# Mutating a minibinder against a ribonuclease P protein

The target is the ribonuclease P protein component from Verrucomicrobiota.

Target sequence: MRFGKINRLRLAKDFELVKADSTKADCSAFVFYLRPAPERGFSRLAVVTGRRIGCAVERNRARRIIREIFRKTAPEFETACDIIVFMRRGWEKFDFRALEAKFAKAARRALSQKRDAKI

Starting binder sequence: QEEPPIEIDFEGDPDARLWALEALKAIAEDMLEEARRRGDRDPEWVEFAREVARDAARQLREELARRLQ

Here is the predicted structure of the unmutated complex.
């Protein structure tokens, strides 16, 4: 038995479940994906930037802003969730509060949709 | 000094890396399929999706190899 190792077949199944369970929102500044993870006591984030969204300083700033927004917003989620953000060119047109509002709105809508579907 | 084409930050759980890489690969592949269906109206976004899919797949293989030792 391989302690601490993840079976490759299990990972392929997890991959299909993540895709099927995720809710997508295009927030113009970024594309937002959320999957509820009520079995965990904490939320998780991945934020992705490509070269074309800006220079290295701007890319680093974009990722840091989204991480900060996540830290502020995640404690207010009704359940733990996994979130993936893909930054888009033009994100810098929006200030921190606008990005925070987009993130929070996307999360609220996604969680509301998943709760309603279970009912 | 060459910069990586894709940069990914993780927050909340360092053990989420494997999940995140699988999700990134799947989502990027879906972005590419959607672009094909609707036509390529945003070539920079399509290229970004290709880079994410390729880089996530590479990192996933490396992470699985590390965990199987």
């Amino acid at each position: 038995m391989r302690f601490g190792k993840i079976n490759r077949l299990r990972l392929a199944k997890d991959f299909e479940l993540v895709k099927a369970d995720s809710t997508k929102a295009d927030c113009s500044a970024f594309v937002f994906y959320l999957r509820p993870a009520p079995e965990r006591g904490f939320s998780r984030l991945a934020v992705v930037t490509g070269r074309r969204i800006g220079c290295a300083v701007e890319r680093n700033r974009a990722r840091r802003i989204i991480r900060e927004i996540f830290r502020k917003t995640a404690p207010e989620f009704e359940t733990a969730c996994d979130i993936i953000v893909f930054m888009r060119r033009g994100w810098e047109k929006f200030d921190f509060r606008a990005l925070e509002a987009k993130f929070a709105k996307a999360a609220r809508r996604a969680l509301s949709q998943k709760r309603d579907a279970k009912i | 000094q060459e910069e990586p084409p894709i940069e990914i930050d993780f927050e909340g759980d360092p053990d989420a890396r494997l999940w995140a890489l699988e999700a990134l690969k799947a989502i990027a592949e879906d972005m590419l399929e959607e672009a094909r269906r609707r036509g390529d109206r945003d070539p920079e976004w399509v290229e970004f999706a290709r880079e994410v899919a390729r880089d996530a797949a590479r990192q996933l293989r490396e992470e699985l190899a590390r965990r199987l030792q």

Every structure and binding outcome here comes from computation, and none from experiment.

1. What does L24→V/I27→H in the binder's first helix do? Result: The modelled interaction gets stronger, and both mutations are kept. V24 still meets target V48 and F86 but gives up I84, which H27 reaches while retaining Y33 and F86. Binder A23 also gains target I84, and W19 gains L45 and A46, although a few contacts elsewhere disappear. The smaller valine may let the helix settle better against the target's sheet, but neither mutation is tested alone.

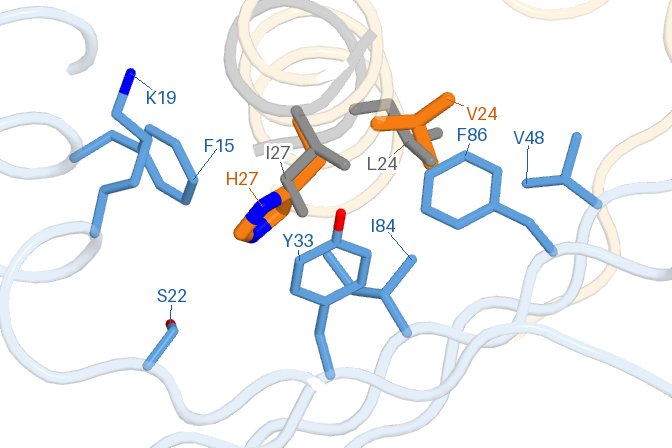
I27→H and L24→V near target Y33, V48, I84 and F86, with old side chains gray, new ones orange and target residues blue. The close-ups each come from a single predicted structure, whose polar contacts are dashed; only those that persist from model to model count as bonds in the text.

2. How does E7→D/A23→N, in the binder's strand and first helix, compare with the best design so far? Result: Predicted affinity is about the same, and neither mutation is kept. The shorter D7 preserves the hydrogen bonds to target T49 and the salt bridges to R59 and R63. N23 stays against target I84 and adds V18, with no evident benefit.

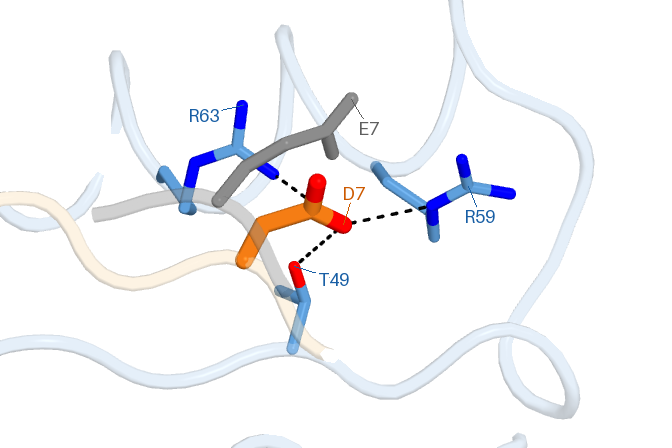
E7→D with target T49, R59 and R63.

3. What happens with P4→L/D9→P/F10→K/F48→I? Result: Predicted affinity decreases sharply, and the mutant is dropped. It cannot be placed reliably on the target, so only the old contacts offer clues. D9 pairs its backbone with target V47, and proline, lacking an amide hydrogen, could break that strand pairing. Binder F48, in the second helix, also loses the ring that lay against target G50 and F86. P4 and F10 made only light contact, but any of the four mutations could contribute.

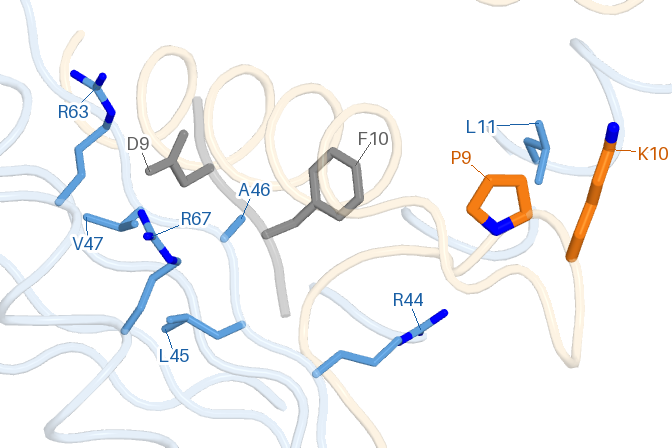
D9→P and F10→K, laid onto the earlier design's pose, near target L45, A46, V47, R63 and R67.

4. Suppose the mutant is D13→S/V24→L. How does it fare? Result: The modelled interaction gets much weaker, so the best design so far stands. In the loop after the binder's strand, S13 loses the salt bridge to target R44 and only grazes F42. L24 regains target I84, but binder H27 loses F86. Lost charge pairing, extra bulk under the helix, or both may be responsible.

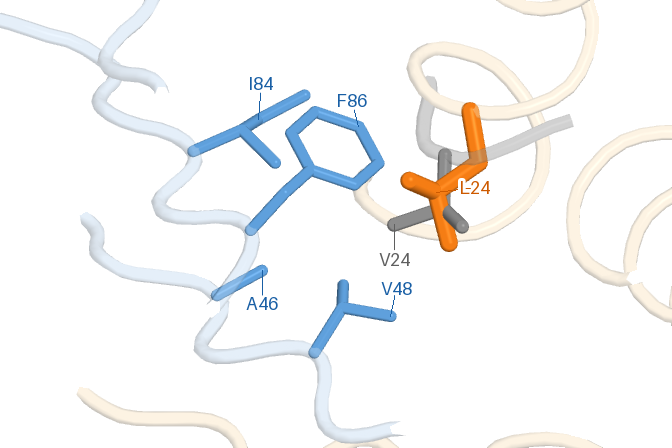
V24→L with target A46, V48, I84 and F86.

5. What follows from E7→D/D9→E/V24→L/H27→I? Result: Predicted affinity falls steeply, and nothing is carried forward. Both strand acids keep their backbone pairing and their salt bridges to the target's arginines. Restoring the original helix residues brings L24 back to target I84, while position 27 and binder A23 lose it. This fits a preference for V24 with H27, though the contacts do not explain so large a fall and D9→E may share the blame.

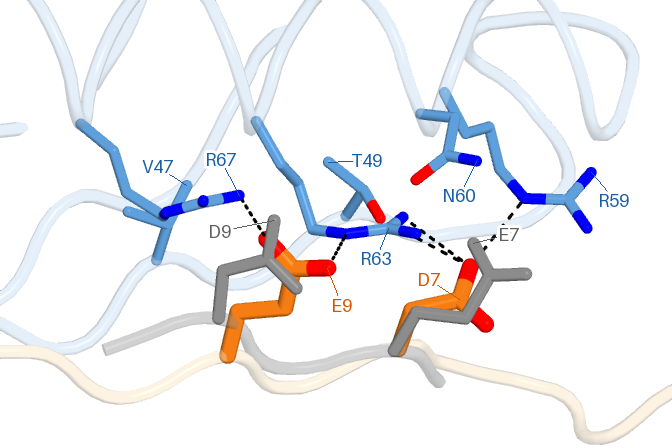
E7→D and D9→E with target V47, T49, R59, R63 and R67.

6. How does the binder respond to P5→E/D9→H/E11→S/V52→G? Result: A far weaker modelled interaction rules this mutant out. The pose shifts, and none of the four new residues holds a steady target contact. Gone are the backbone bonds from positions 5, 9 and 11 to target R51, V47 and L45, along with the salt bridges of D9 and E11. Glycine may also loosen the second helix, so the cause cannot be assigned to one position.

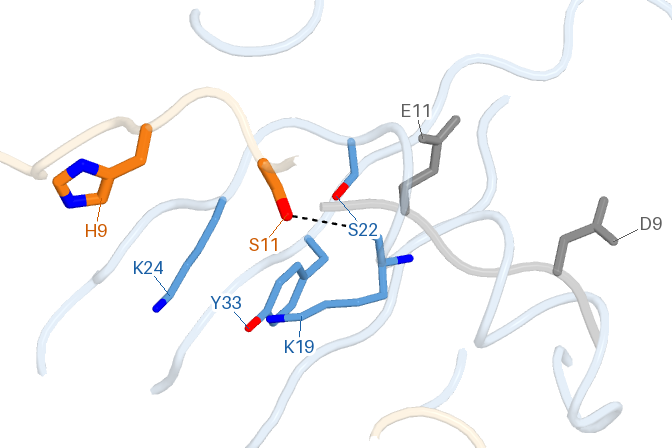
E11→S and D9→H, with the old binder laid onto the new pose and target K19, S22, K24 and Y33 drawn.

7. What is the effect of P5→K/V52→A, in the leading loop and second helix? Result: Predicted affinity is essentially unchanged, and the mutations are not adopted. K5 trades a backbone bond to target R51 for glancing contact with T49, G50 and R51. A52 gives up a faint touch on target V48 and F86. Both positions appear peripheral.

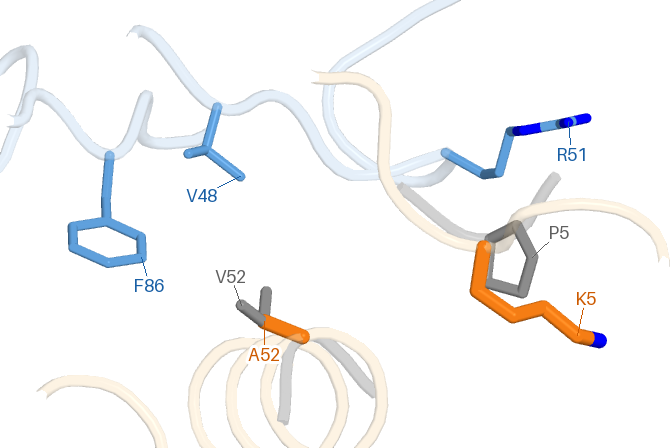
P5→K and V52→A near target V48, R51 and F86.

8. What do the loop mutations E3→W/G12→F do? Result: The modelled interaction weakens greatly, and both are discarded. W3 loses the salt bridge to target R59 and just brushes R51. F12 adds contact with target R44 and L45, while binder W45 loses target F86. Glycine allows backbone angles that phenylalanine disfavors, so the turn out of the binder's strand may be strained despite the added contact.

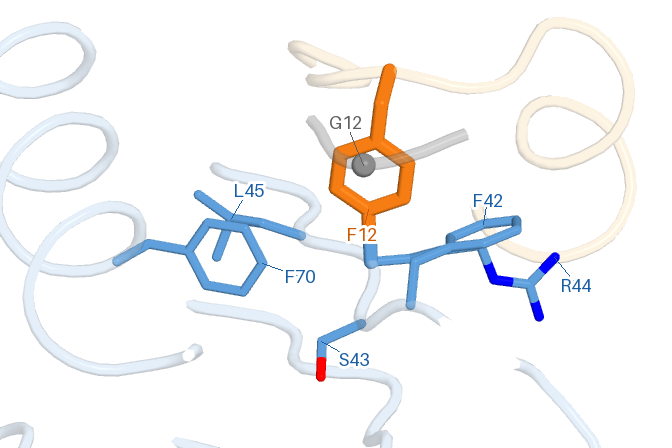
G12→F with target F42, S43, R44, L45 and F70.

9. Where does E11→V/A26→R leave the design? Result: Predicted affinity increases, making this the best design so far. V11 loses the salt bridges to target R67 and R71 but keeps its backbone pairing with L45 and its side-chain contact with L45, R67 and F70. Valine favors strands and plausibly suits this partly nonpolar patch. R26, in the first helix, exchanges contact with target F15 for a spot near the like-charged K19, which is no obvious advantage. A new salt bridge between binder D13 and target R10 may also help.

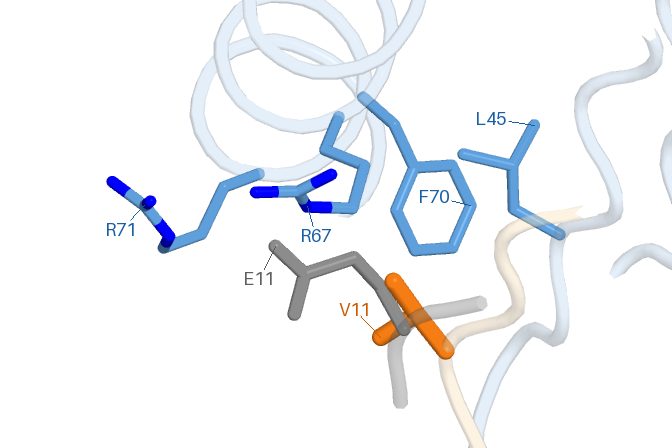
E11→V with target L45, R67, F70 and R71.

10. How does A20→G/E22→R, both in the first helix, fare? Result: The modelled interaction gets stronger, and the pair is carried forward. G20, like the alanine, only skims target A46, while R22 leaves F15 for a light touch on the acidic D14. Binder F10 gains target A46, perhaps using room freed by glycine, and D13 loses its bridge to R10. These small shifts do not clearly explain the gain.

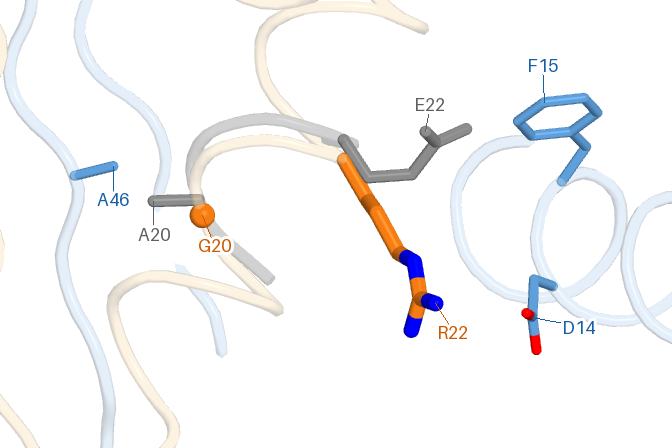
E22→R and A20→G near target D14, F15 and A46.

11. What comes of E3→P/D30→S? Result: Predicted affinity holds level, so the design stays as it is. Loop residue E3 now only grazes target R51, and P3 is similarly loose near R51 and R59. Neither side chain at helix position 30 has a lasting target contact, so there seems little to lose.

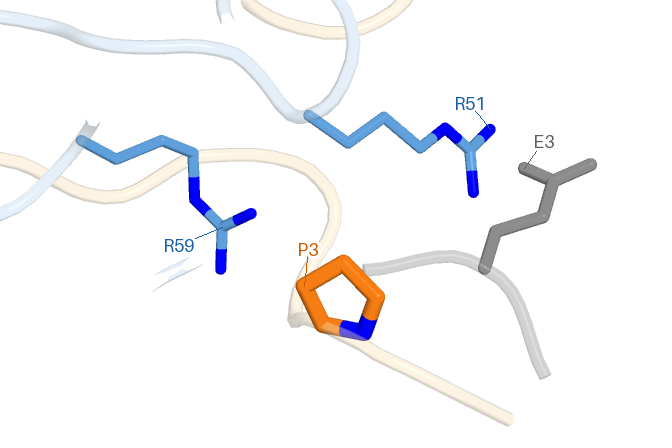
E3→P near target R51 and R59, with the old binder laid onto the new pose.

12. What happens with D9→A/E51→D? Result: The modelled interaction is about as strong as before, and neither mutation is retained. A9 loses the salt bridges to target R63 and R67, yet still touches both and keeps its backbone bond to V47. Binder position 51, in the second helix, makes little contact either way. The backbone at position 9 therefore seems to matter more than its charge.

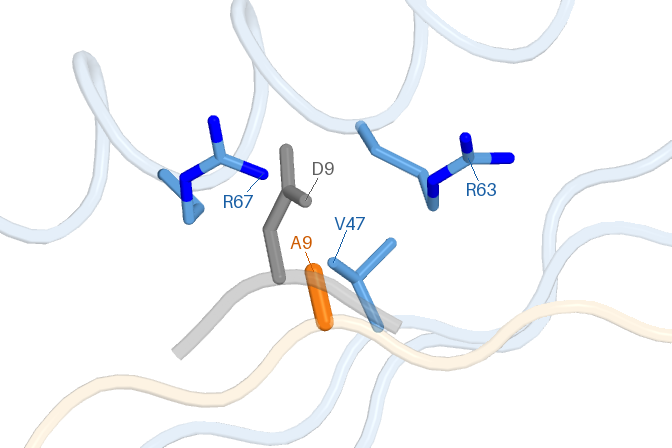
D9→A with target V47, R63 and R67.

13. How does I8→M/D15→A compare? Result: There is no real change in predicted affinity, and the best design so far remains. M8 rests against target V48 as isoleucine did, suggesting that this strand position accepts another nonpolar shape. At the start of the first helix, A15 is as marginal to target R44 as the aspartate was.

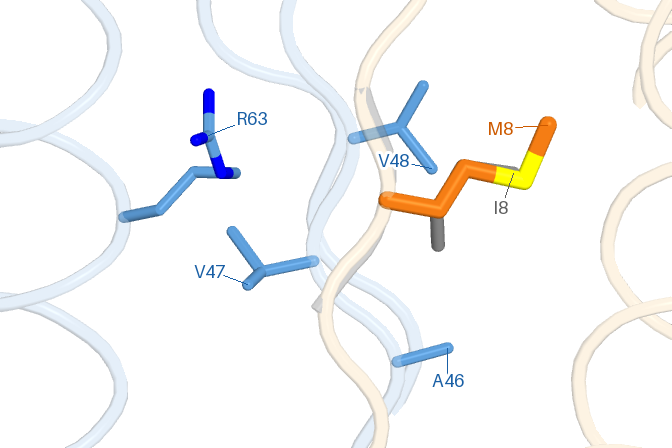
I8→M with target A46, V47, V48 and R63.

14. What about I8→L/W19→Q? Result: Predicted affinity decreases by a wide margin, and the mutant is set aside. L8 still meets target V48. W19, in the first helix, spanned target R44, L45, A46, D82 and I84. Of these Q19 retains only R44, although it touches L11 and hydrogen-bonds to D14 and R44. Binder V24 and W45 also lose target F86. Removing the broad indole ring is the likelier cause, with the new polar bonds apparently a poor substitute.

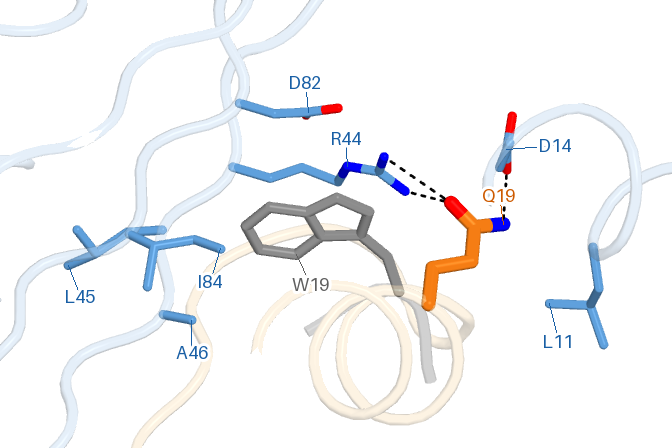
W19→Q with target D14, R44, L45, A46, D82 and I84.

15. What does V11→E/F48→Y do? Result: The modelled interaction gets far weaker, so both mutations are left behind. E11 keeps the strand pairing and recovers a salt bridge to target R71. Y48 hydrogen-bonds to the backbone of target M87 but loses V48 and F86, and binder W45 also loses F86. The hydroxyl may pull the ring off its nonpolar seat, though undoing V11 could add to the cost.

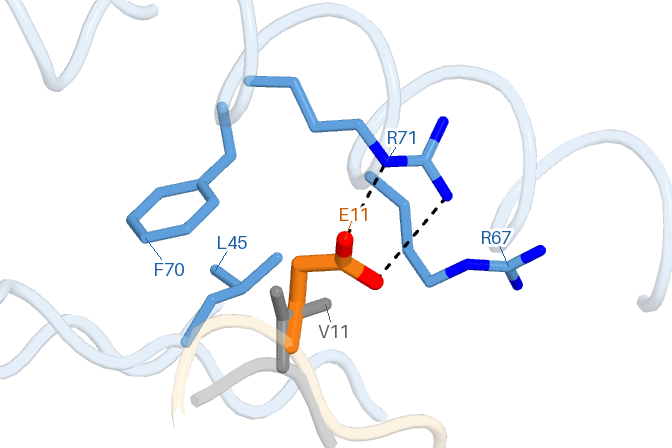
V11→E with target L45, R67, F70 and R71.

16. What is the outcome of E2→P/P5→K/I6→V/V52→A? Result: Predicted affinity increases, and all four mutations are kept. At the start of the strand, V6 sits against target V48, which isoleucine only brushed. Binder P4 gains a backbone bond to target R51, and R22 and R26 reach F15 and K19. P2 has no steady contact, and K5 and A52 touch lightly. Those last two were neutral together in mutant 7, which hints at V6 or P2, but the background has since changed.

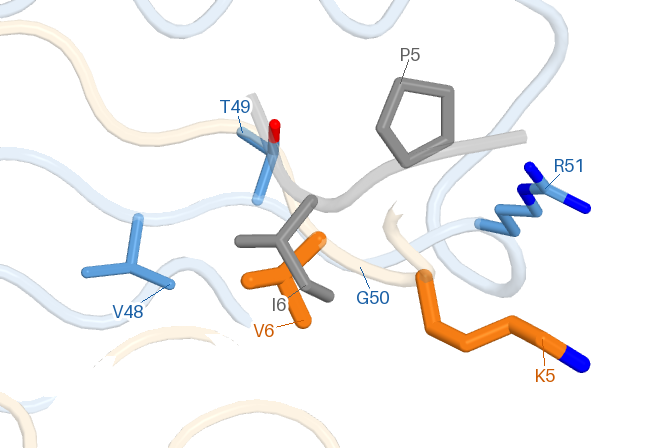
I6→V and P5→K with target V48, T49, G50 and R51.

17. How does A28→H/E51→K, one mutation in each helix, fare? Result: Predicted affinity drops heavily, and the mutant is rejected. No dependable binding arrangement emerges, so contacts cannot settle why. A28 lay just at the edge of target F86, where histidine may be too bulky. E51 had no steady contact, but lysine would put positive charge near target R52.

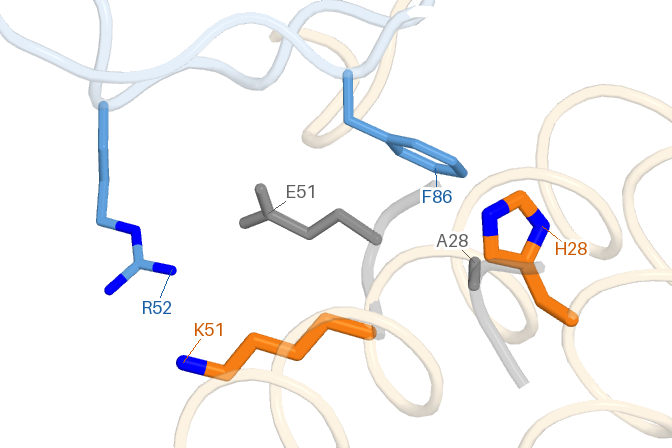
A28→H and E51→K near target R52 and F86.

The best design overall is mutant 16, which combines the mutations from mutants 1, 9, 10 and 16. Its predicted affinity is far higher than that of the starting binder, and its interface is modelled with confidence.

Final binder sequence: QPEPKVEIDFVGDPDARLWGLRAVKRHAEDMLEEARRRGDRDPEWVEFAREAARDAARQLREELARRLQ

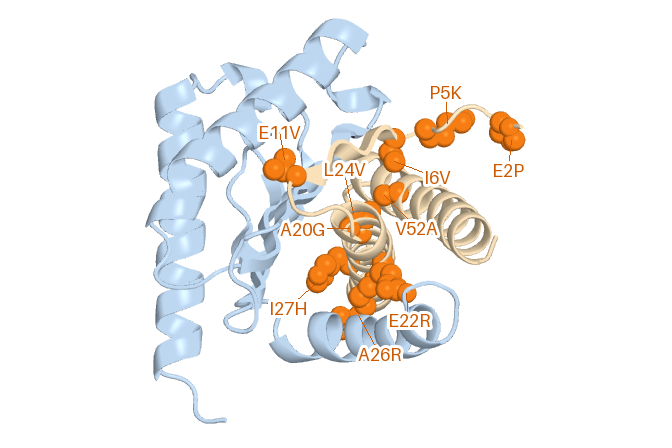
The whole final complex, with the target pale blue, the binder pale orange and side chains that differ from the start as orange spheres.

The predictions favor a binder that extends the target's sheet, with binder positions 7, 9 and 11 pairing their backbones to target T49, V47 and L45. Nonpolar residues at 6, 8 and 10 cover target V48 and A46, and valine suits position 11 beside F70. An acid at 7, either E or D, pairs with target R59 and R63, and D13 pairs with R44, while the charge at 9 appears dispensable.

On the helices, the favored side chains are W19 across target A46 and I84, a compact V24 with H27 around F86, and F48 over V48 and F86, supported by M31 and W45. Because mutations came in groups, the cautions are inferences. The predictions argue against proline in the paired strand, bulk at 12 or 28, leucine at 24, lysine at 51, and trading the aromatic contacts of W19 or F48 for hydrogen bonds.